Picture a tyrosine on a helical surface, with a tryptophan for company. Beyond them runs a strip of leucines and isoleucines, edged with charged side chains. This is our site on a DUF1642 domain-containing protein from Lactobacillaceae, and our binder is a helical minibinder of 76 residues.

Here is the target: MPDDLPVIPMAAGDEIEIAKMRGQSIIELLEPLYSTDTLKTSQSVTGVWTWAVDHSDTFARAWLLGVWRVEETGEIVKLEAEK

And here is the starting binder: DEDIEDEIELLKALLQFLANVKKIVKRNGSLEAAMRHVRDVFENDPRIRRFLDEQGIDERDLLRLVERIFDRFFGD

No affinity has been measured here; every structure and outcome is a prediction. Each variant is built on the best design so far, the reference, and compared with it. Replacements are always in the binder, and the residues they touch belong to the target.

## Variant 1

We begin with I8->V, Q16->Y and R68->H. I8 rests on target R61 and L64, Q16 has no steady partner, and R68 forms a salt bridge with target E31. For this variant, binding probably stays about the same.

Valine keeps both partners. The salt bridge and some packing disappear, while binder Q55 gains a hydrogen bond to target W63, so losses and gains may cancel. We keep the starting design.

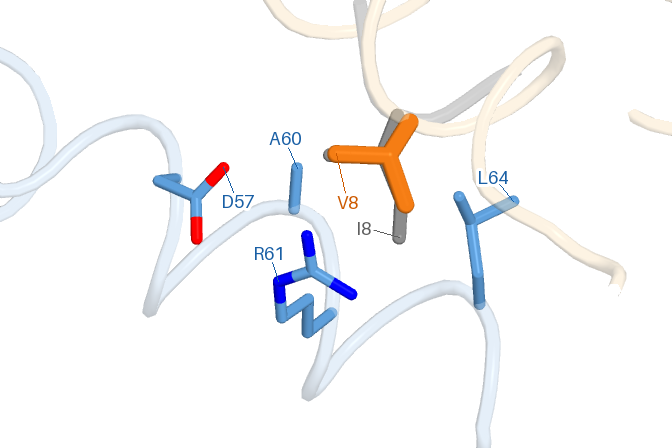
I8->V, with the old side chain gray, the new one orange, and target D57, A60, R61 and L64 blue. Throughout, dashed lines are the polar contacts of just the one model drawn; some don't hold up in repeat predictions, and the text doesn't count them.

## Variant 2

Now take I8->N and R68->Y, at the same contacts with target R61, L64 and E31. The pair likely makes a far looser binder than the reference.

No reliable pose emerges. Losing the salt bridge is tolerated in variant 1, so I suspect polar asparagine in a greasy spot, though tyrosine's bulk could also matter.

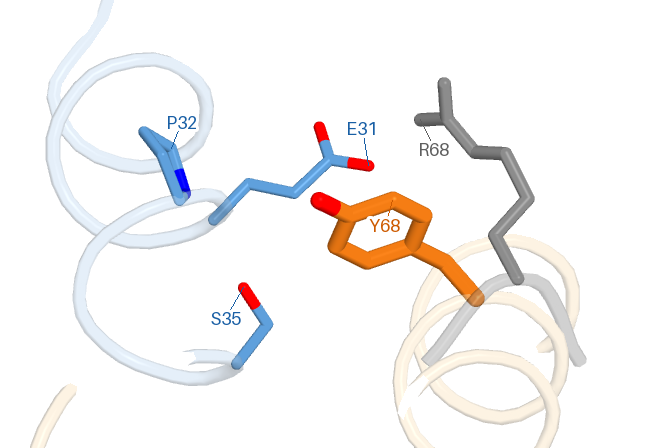
R68->Y laid onto the reference pose, beside target E31, P32 and S35.

## Variant 3

Next come Q55->E and I69->H. Q55 has no lasting contact, and I69 leans on target Y34. This variant should bind more tightly than the reference.

H69 stays against Y34, E55 grazes target S25 and I26, and binder K22 gains a hydrogen bond to the Y34 backbone. A polar ring may suit this edge of the site, but either replacement could be responsible. Both carry forward.

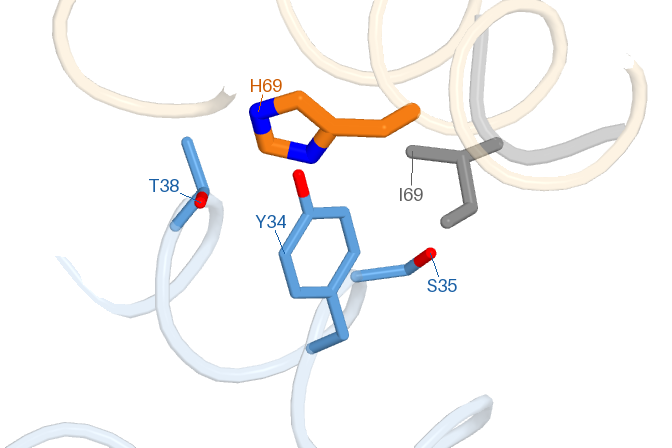
I69->H beside target Y34, S35 and T38.

## Variant 4

Consider K22->V, G56->R and R68->K. K22 lies across target Y34 and W49 and bonds to the Y34 backbone; G56 has no regular partner, and R68 pairs with target E31. Grafting these onto the reference is predicted to loosen its grip.

K68 preserves the salt bridge, but V22 hardly reaches W49, and binder L18 loses its backbone hydrogen bond to Y34. Valine is probably too short to do lysine's work.

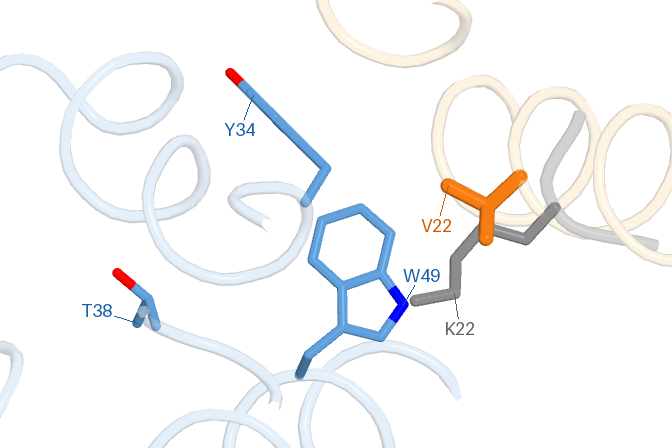
K22->V with target Y34, T38 and W49.

## Variant 5

Here we have L11->I, L62->E and R68->F. L11 sits among target I26, A60 and W63, while L62 meets I27 and R68 meets E31. This binder is a weaker predicted hit than the reference.

The pose shifts. I11 trades target W63 for L64, E62 only brushes I27, and the salt bridge goes. Altered branching and a charge beside a hydrophobic residue are both plausible costs.

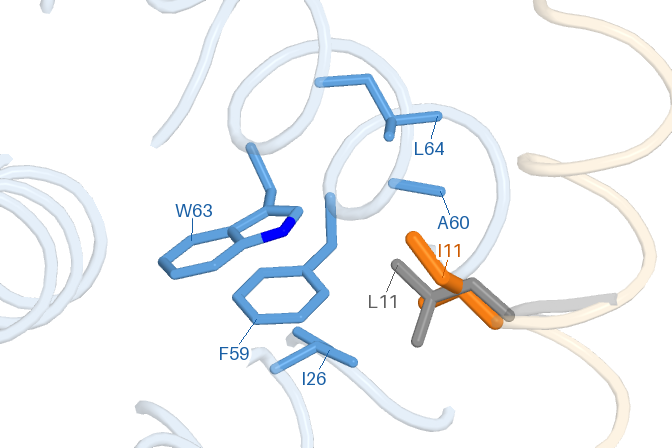
L11->I among target I26, F59, A60, W63 and L64.

## Variant 6

Now try I8->D, L11->Y and F73->H. I8 contacts target A60 and R61, L11 contacts I26, A60 and W63, and F73 skims T38. Binding probably deteriorates sharply.

The binder cannot be placed with confidence. My inference is that a carboxylate and a large ring fit poorly where compact hydrocarbon side chains meet the target.

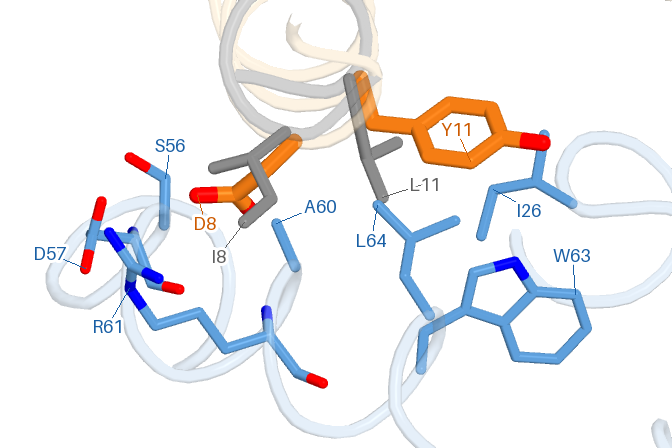
L11->Y and I8->D laid onto the reference pose, near target I26, D57, A60, R61 and W63.

## Variant 7

We turn to L18->Q and L65->W. L18 nestles against target Y34 and W49, and the binder's L65 touches target E31 and Y34. These replacements likely make the binder much looser.

There is no trustworthy pose to inspect. Glutamine may be too polar for the aromatic patch, and tryptophan may crowd Y34.

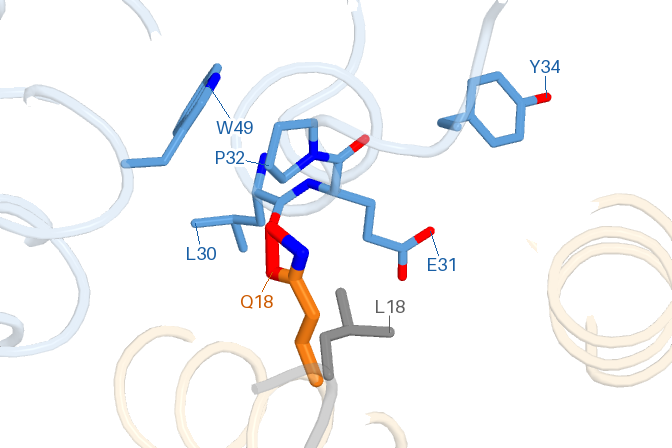
L18->Q near target L30, E31, Y34 and W49.

## Variant 8

What about I8->V with R68->K? I8 lies against target A60 and R61, and R68 bridges to E31. This variant should bind about as well as the reference.

V8 touches target R61 and L64, and K68 holds the bridge. Both preserve the original chemistry, which probably explains the tie. The reference stays.

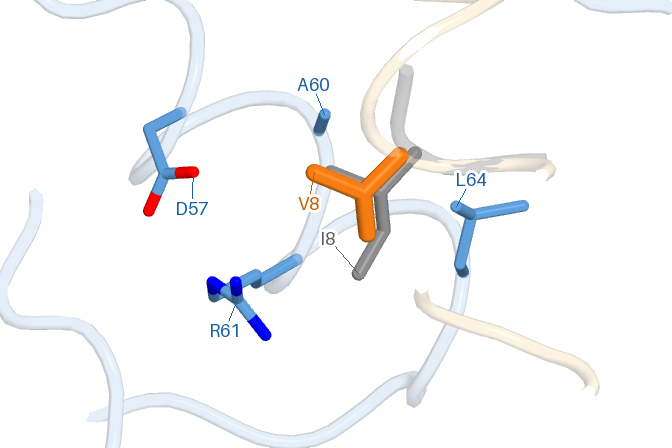
I8->V beside target D57, A60, R61 and L64.

## Variant 9

V21->M, K22->A and L65->Y all involve target Y34. V21 grazes it, K22 bonds to its backbone and also covers W49, and binder L65 spans Y34 and E31. Adding these to the reference is expected to loosen its grip greatly.

The pose is uncertain. Alanine cannot supply lysine's reach or amino group, and the two larger side chains may crowd the tyrosine.

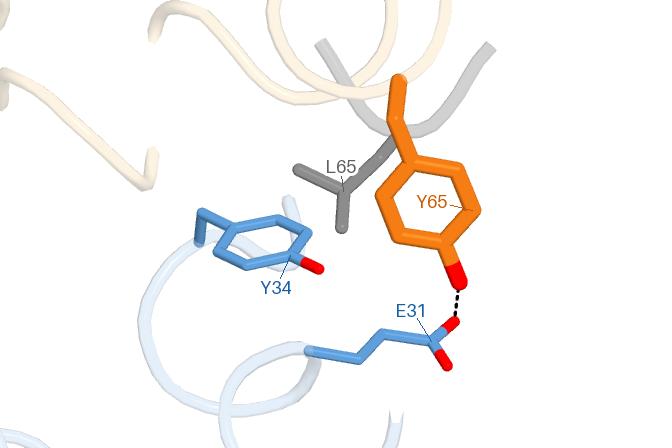
L65->Y with target E31 and Y34.

## Variant 10

Along the first helix we make I4->F, K12->E and A19->Q. I4 touches target L64 and L65, K12 lies on S56 and forms a salt bridge with D57, and A19 faces V53. The prediction is a far weaker hit.

No convincing complex appears. Glutamate could repel D57, while phenylalanine and glutamine could be too large for their places. We cannot separate these effects.

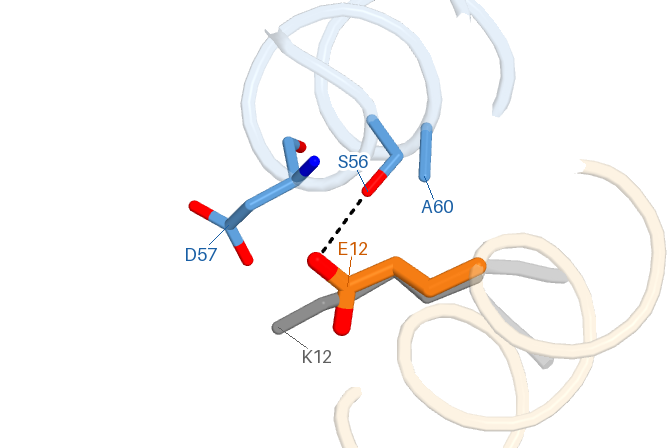
K12->E beside target S56, D57 and A60.

## Variant 11

Next are E7->D and K22->L. E7 rests on target L64, and K22 engages Y34 and W49. For this variant, binding probably deteriorates.

D7 still reaches L64. L22 keeps W49 but lets go of Y34, and binder L15 and L18 lose contacts too. This suggests that hydrocarbon alone does not replace lysine, whose tip donates a hydrogen bond.

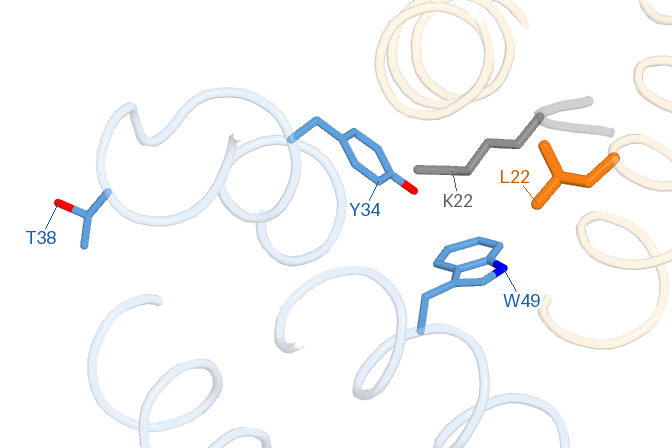
K22->L with target Y34, T38 and W49.

## Variant 12

Take E5->W and L18->V. E5 forms a salt bridge with target R61, and L18 sits against Y34 and W49. Together they likely make a far looser binder.

The model offers no dependable pose. Tryptophan cannot make that bridge, and valine is shorter than leucine and less comfortable in a helix. Either could account for the drop.

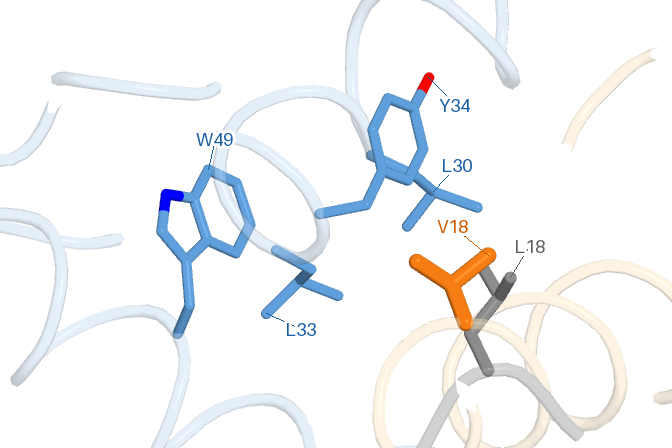
L18->V near target L30, L33, Y34 and W49.

## Variant 13

Now we combine E7->Q, K12->M and I57->V. E7 touches target L64, K12 covers S56 and pairs with D57, and I57 meets I27. This variant should bind more tightly than the reference.

All three keep their packing partners, although the salt bridge is gone. Binder E9 also no longer sits close to the like charge of target D57. Less repulsion, with methionine maintaining the packing, may explain the gain. We carry all three forward.

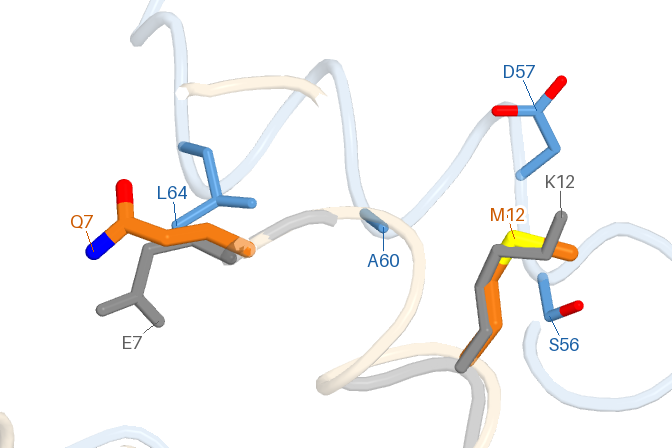
K12->M and E7->Q with target S56, D57, A60 and L64.

## Variant 14

Of G56->R, L62->V and D76->N, only L62->V alters a steady contact, with target I27. Grafting the three onto the reference is predicted to improve its grip.

V62 scarcely meets I27, and the other two still lack partners. Elsewhere, binder L14 gains target I26, and binder H69 hydrogen-bonds to target S35. The replaced residues' own contacts do not explain the result. This becomes our reference.

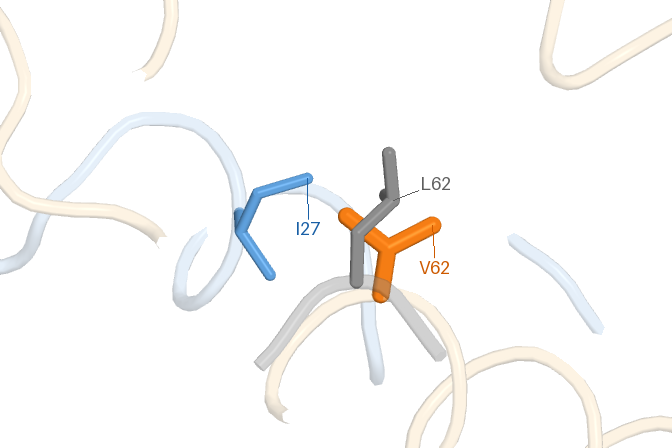
L62->V beside target I27.

## Variant 15

Here are I8->V, M12->R and R68->K. I8 contacts target A60, R61 and L64, M12 lies over S56 and D57, and R68 pairs with E31. This binder comes out as a much weaker predicted hit.

Most contacts survive, though binder H69 loses its bond to target S35, so they hardly explain a drop this large. The other two replacements are neutral together in variant 8, which casts suspicion on arginine. Since lysine is tolerated at position 12, its broad head may matter more than its charge.

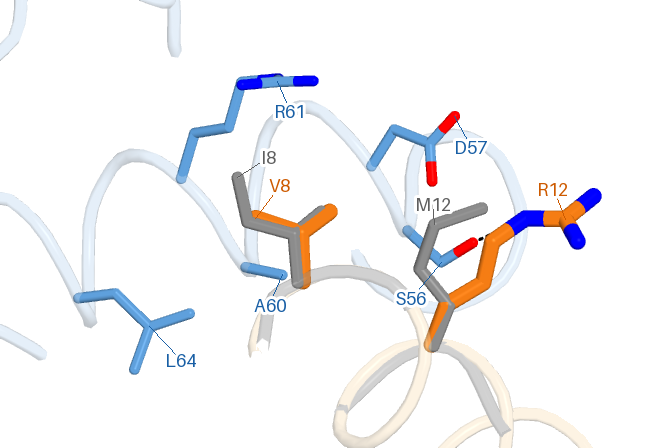
I8->V and M12->R with target S56, D57, A60, R61 and L64.

## Variant 16

This time I8->V comes with L14->F. I8 rests on target A60, R61 and L64, and L14 on I26. Binding to the target probably improves.

V8 adds target D57, F14 reaches I27 and L30, and binder F51 regains target I26. The ring plausibly fills this hydrophobic patch better, although neither replacement is tested alone. Both join the reference.

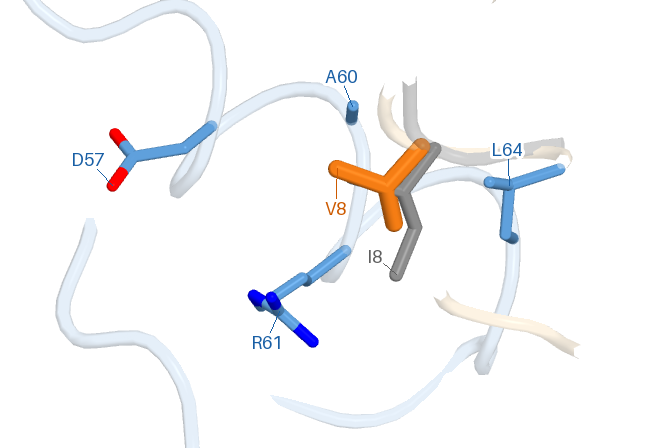
I8->V among target D57, A60, R61 and L64.

## Variant 17

Consider F14->L, L18->A and V57->I. F14 covers target I27 and L30, L18 meets Y34 and W49, and V57 touches I27. The combination likely leaves the binder far looser than the reference.

We get no credible pose. Two replacements restore residues found in earlier references, so the likeliest cause is alanine leaving a gap against the aromatic pair.

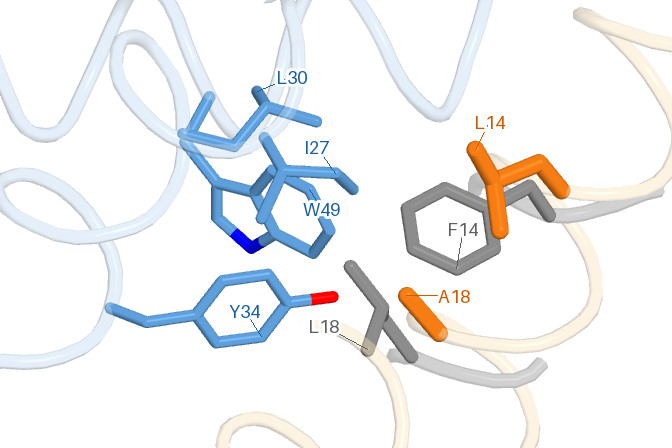
L18->A and F14->L with target I27, L30, Y34 and W49.

## Variant 18

Now look at L18->I, V21->M and K22->L. L18 and K22 both contact target Y34 and W49, K22 also bridges to D37, and V21 brushes Y34. This variant should bind much less tightly.

I18 keeps only W49, and M21 has no stable contact. L22 touches both rings but makes neither the hydrogen bond nor the salt bridge. A new bond from binder H69 to Y34 apparently cannot compensate.

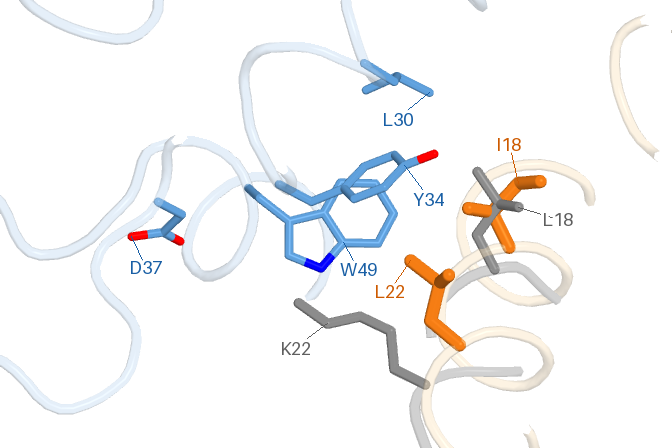
K22->L and L18->I beside target L30, Y34, D37 and W49.

## Variant 19

We pair F14->G with A19->L. F14 lies on target I27 and L30, and A19 against V53. Putting these into the reference is expected to weaken its grip severely.

The binder's placement is unreliable. Glycine removes the ring and may destabilize the helix, while leucine may collide with V53.

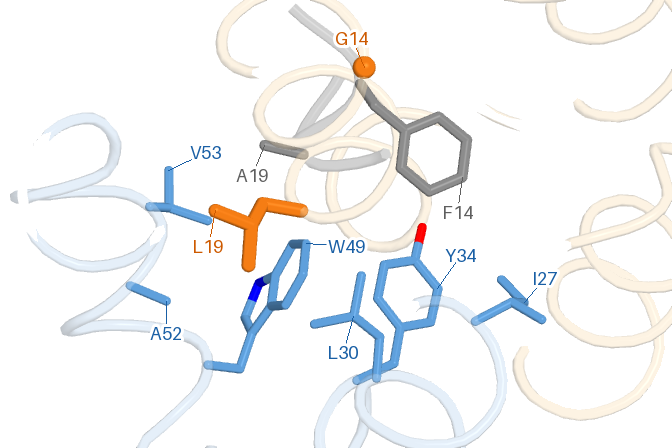
A19->L and F14->G laid onto the reference pose, near target I27, L30, W49, A52 and V53.

## What this target wants

The best design is variant 16, with a confidently modelled interface and far better predicted binding than the start. It carries E7->Q, I8->V, K12->M, L14->F, Q55->E, G56->R, I57->V, L62->V, I69->H and D76->N.

Here is its sequence: DEDIEDQVELLMAFLQFLANVKKIVKRNGSLEAAMRHVRDVFENDPRIRRFLDEERVDERDVLRLVERHFDRFFGN

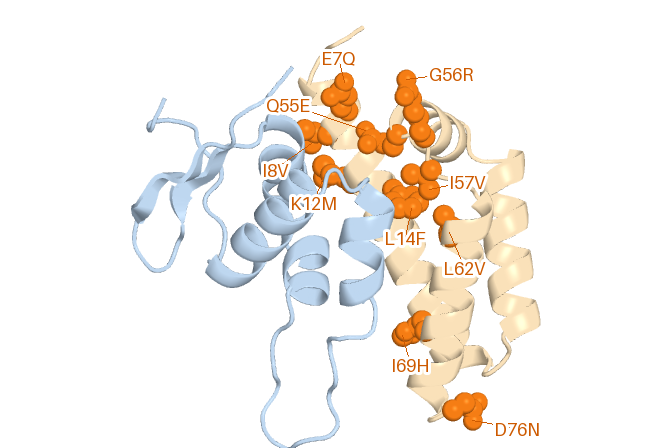
The final complex, with the target pale blue, the binder pale orange, and side chains that differ from the start as orange spheres.

The predictions favor a first helix with a closely fitted hydrophobic face. That means valine or isoleucine at binder position 8, leucine at 11 against target W63, and phenylalanine at 14 over target I27 and L30. Binder L15, never replaced, lies in the middle of this face, and a small alanine at 19 faces target V53.

Around target Y34 and W49, they favor leucine at 18 for its shape and lysine at 22 for its reach and polar tip. Every variant replacing either has weaker predicted binding. At the edges, the favored design has methionine at 12 and histidine at 69, and keeps salt bridges from binder E5 and R68, though the latter appears dispensable.

Because the replacements always come in groups, these preferences remain inferences. With that caution, the predictions argue against polar side chains at 8 and 18, shortening or rebranching leucine 18, glycine at 14, glutamate or arginine at 12, and extra bulk at binder positions 11, 19 and 65.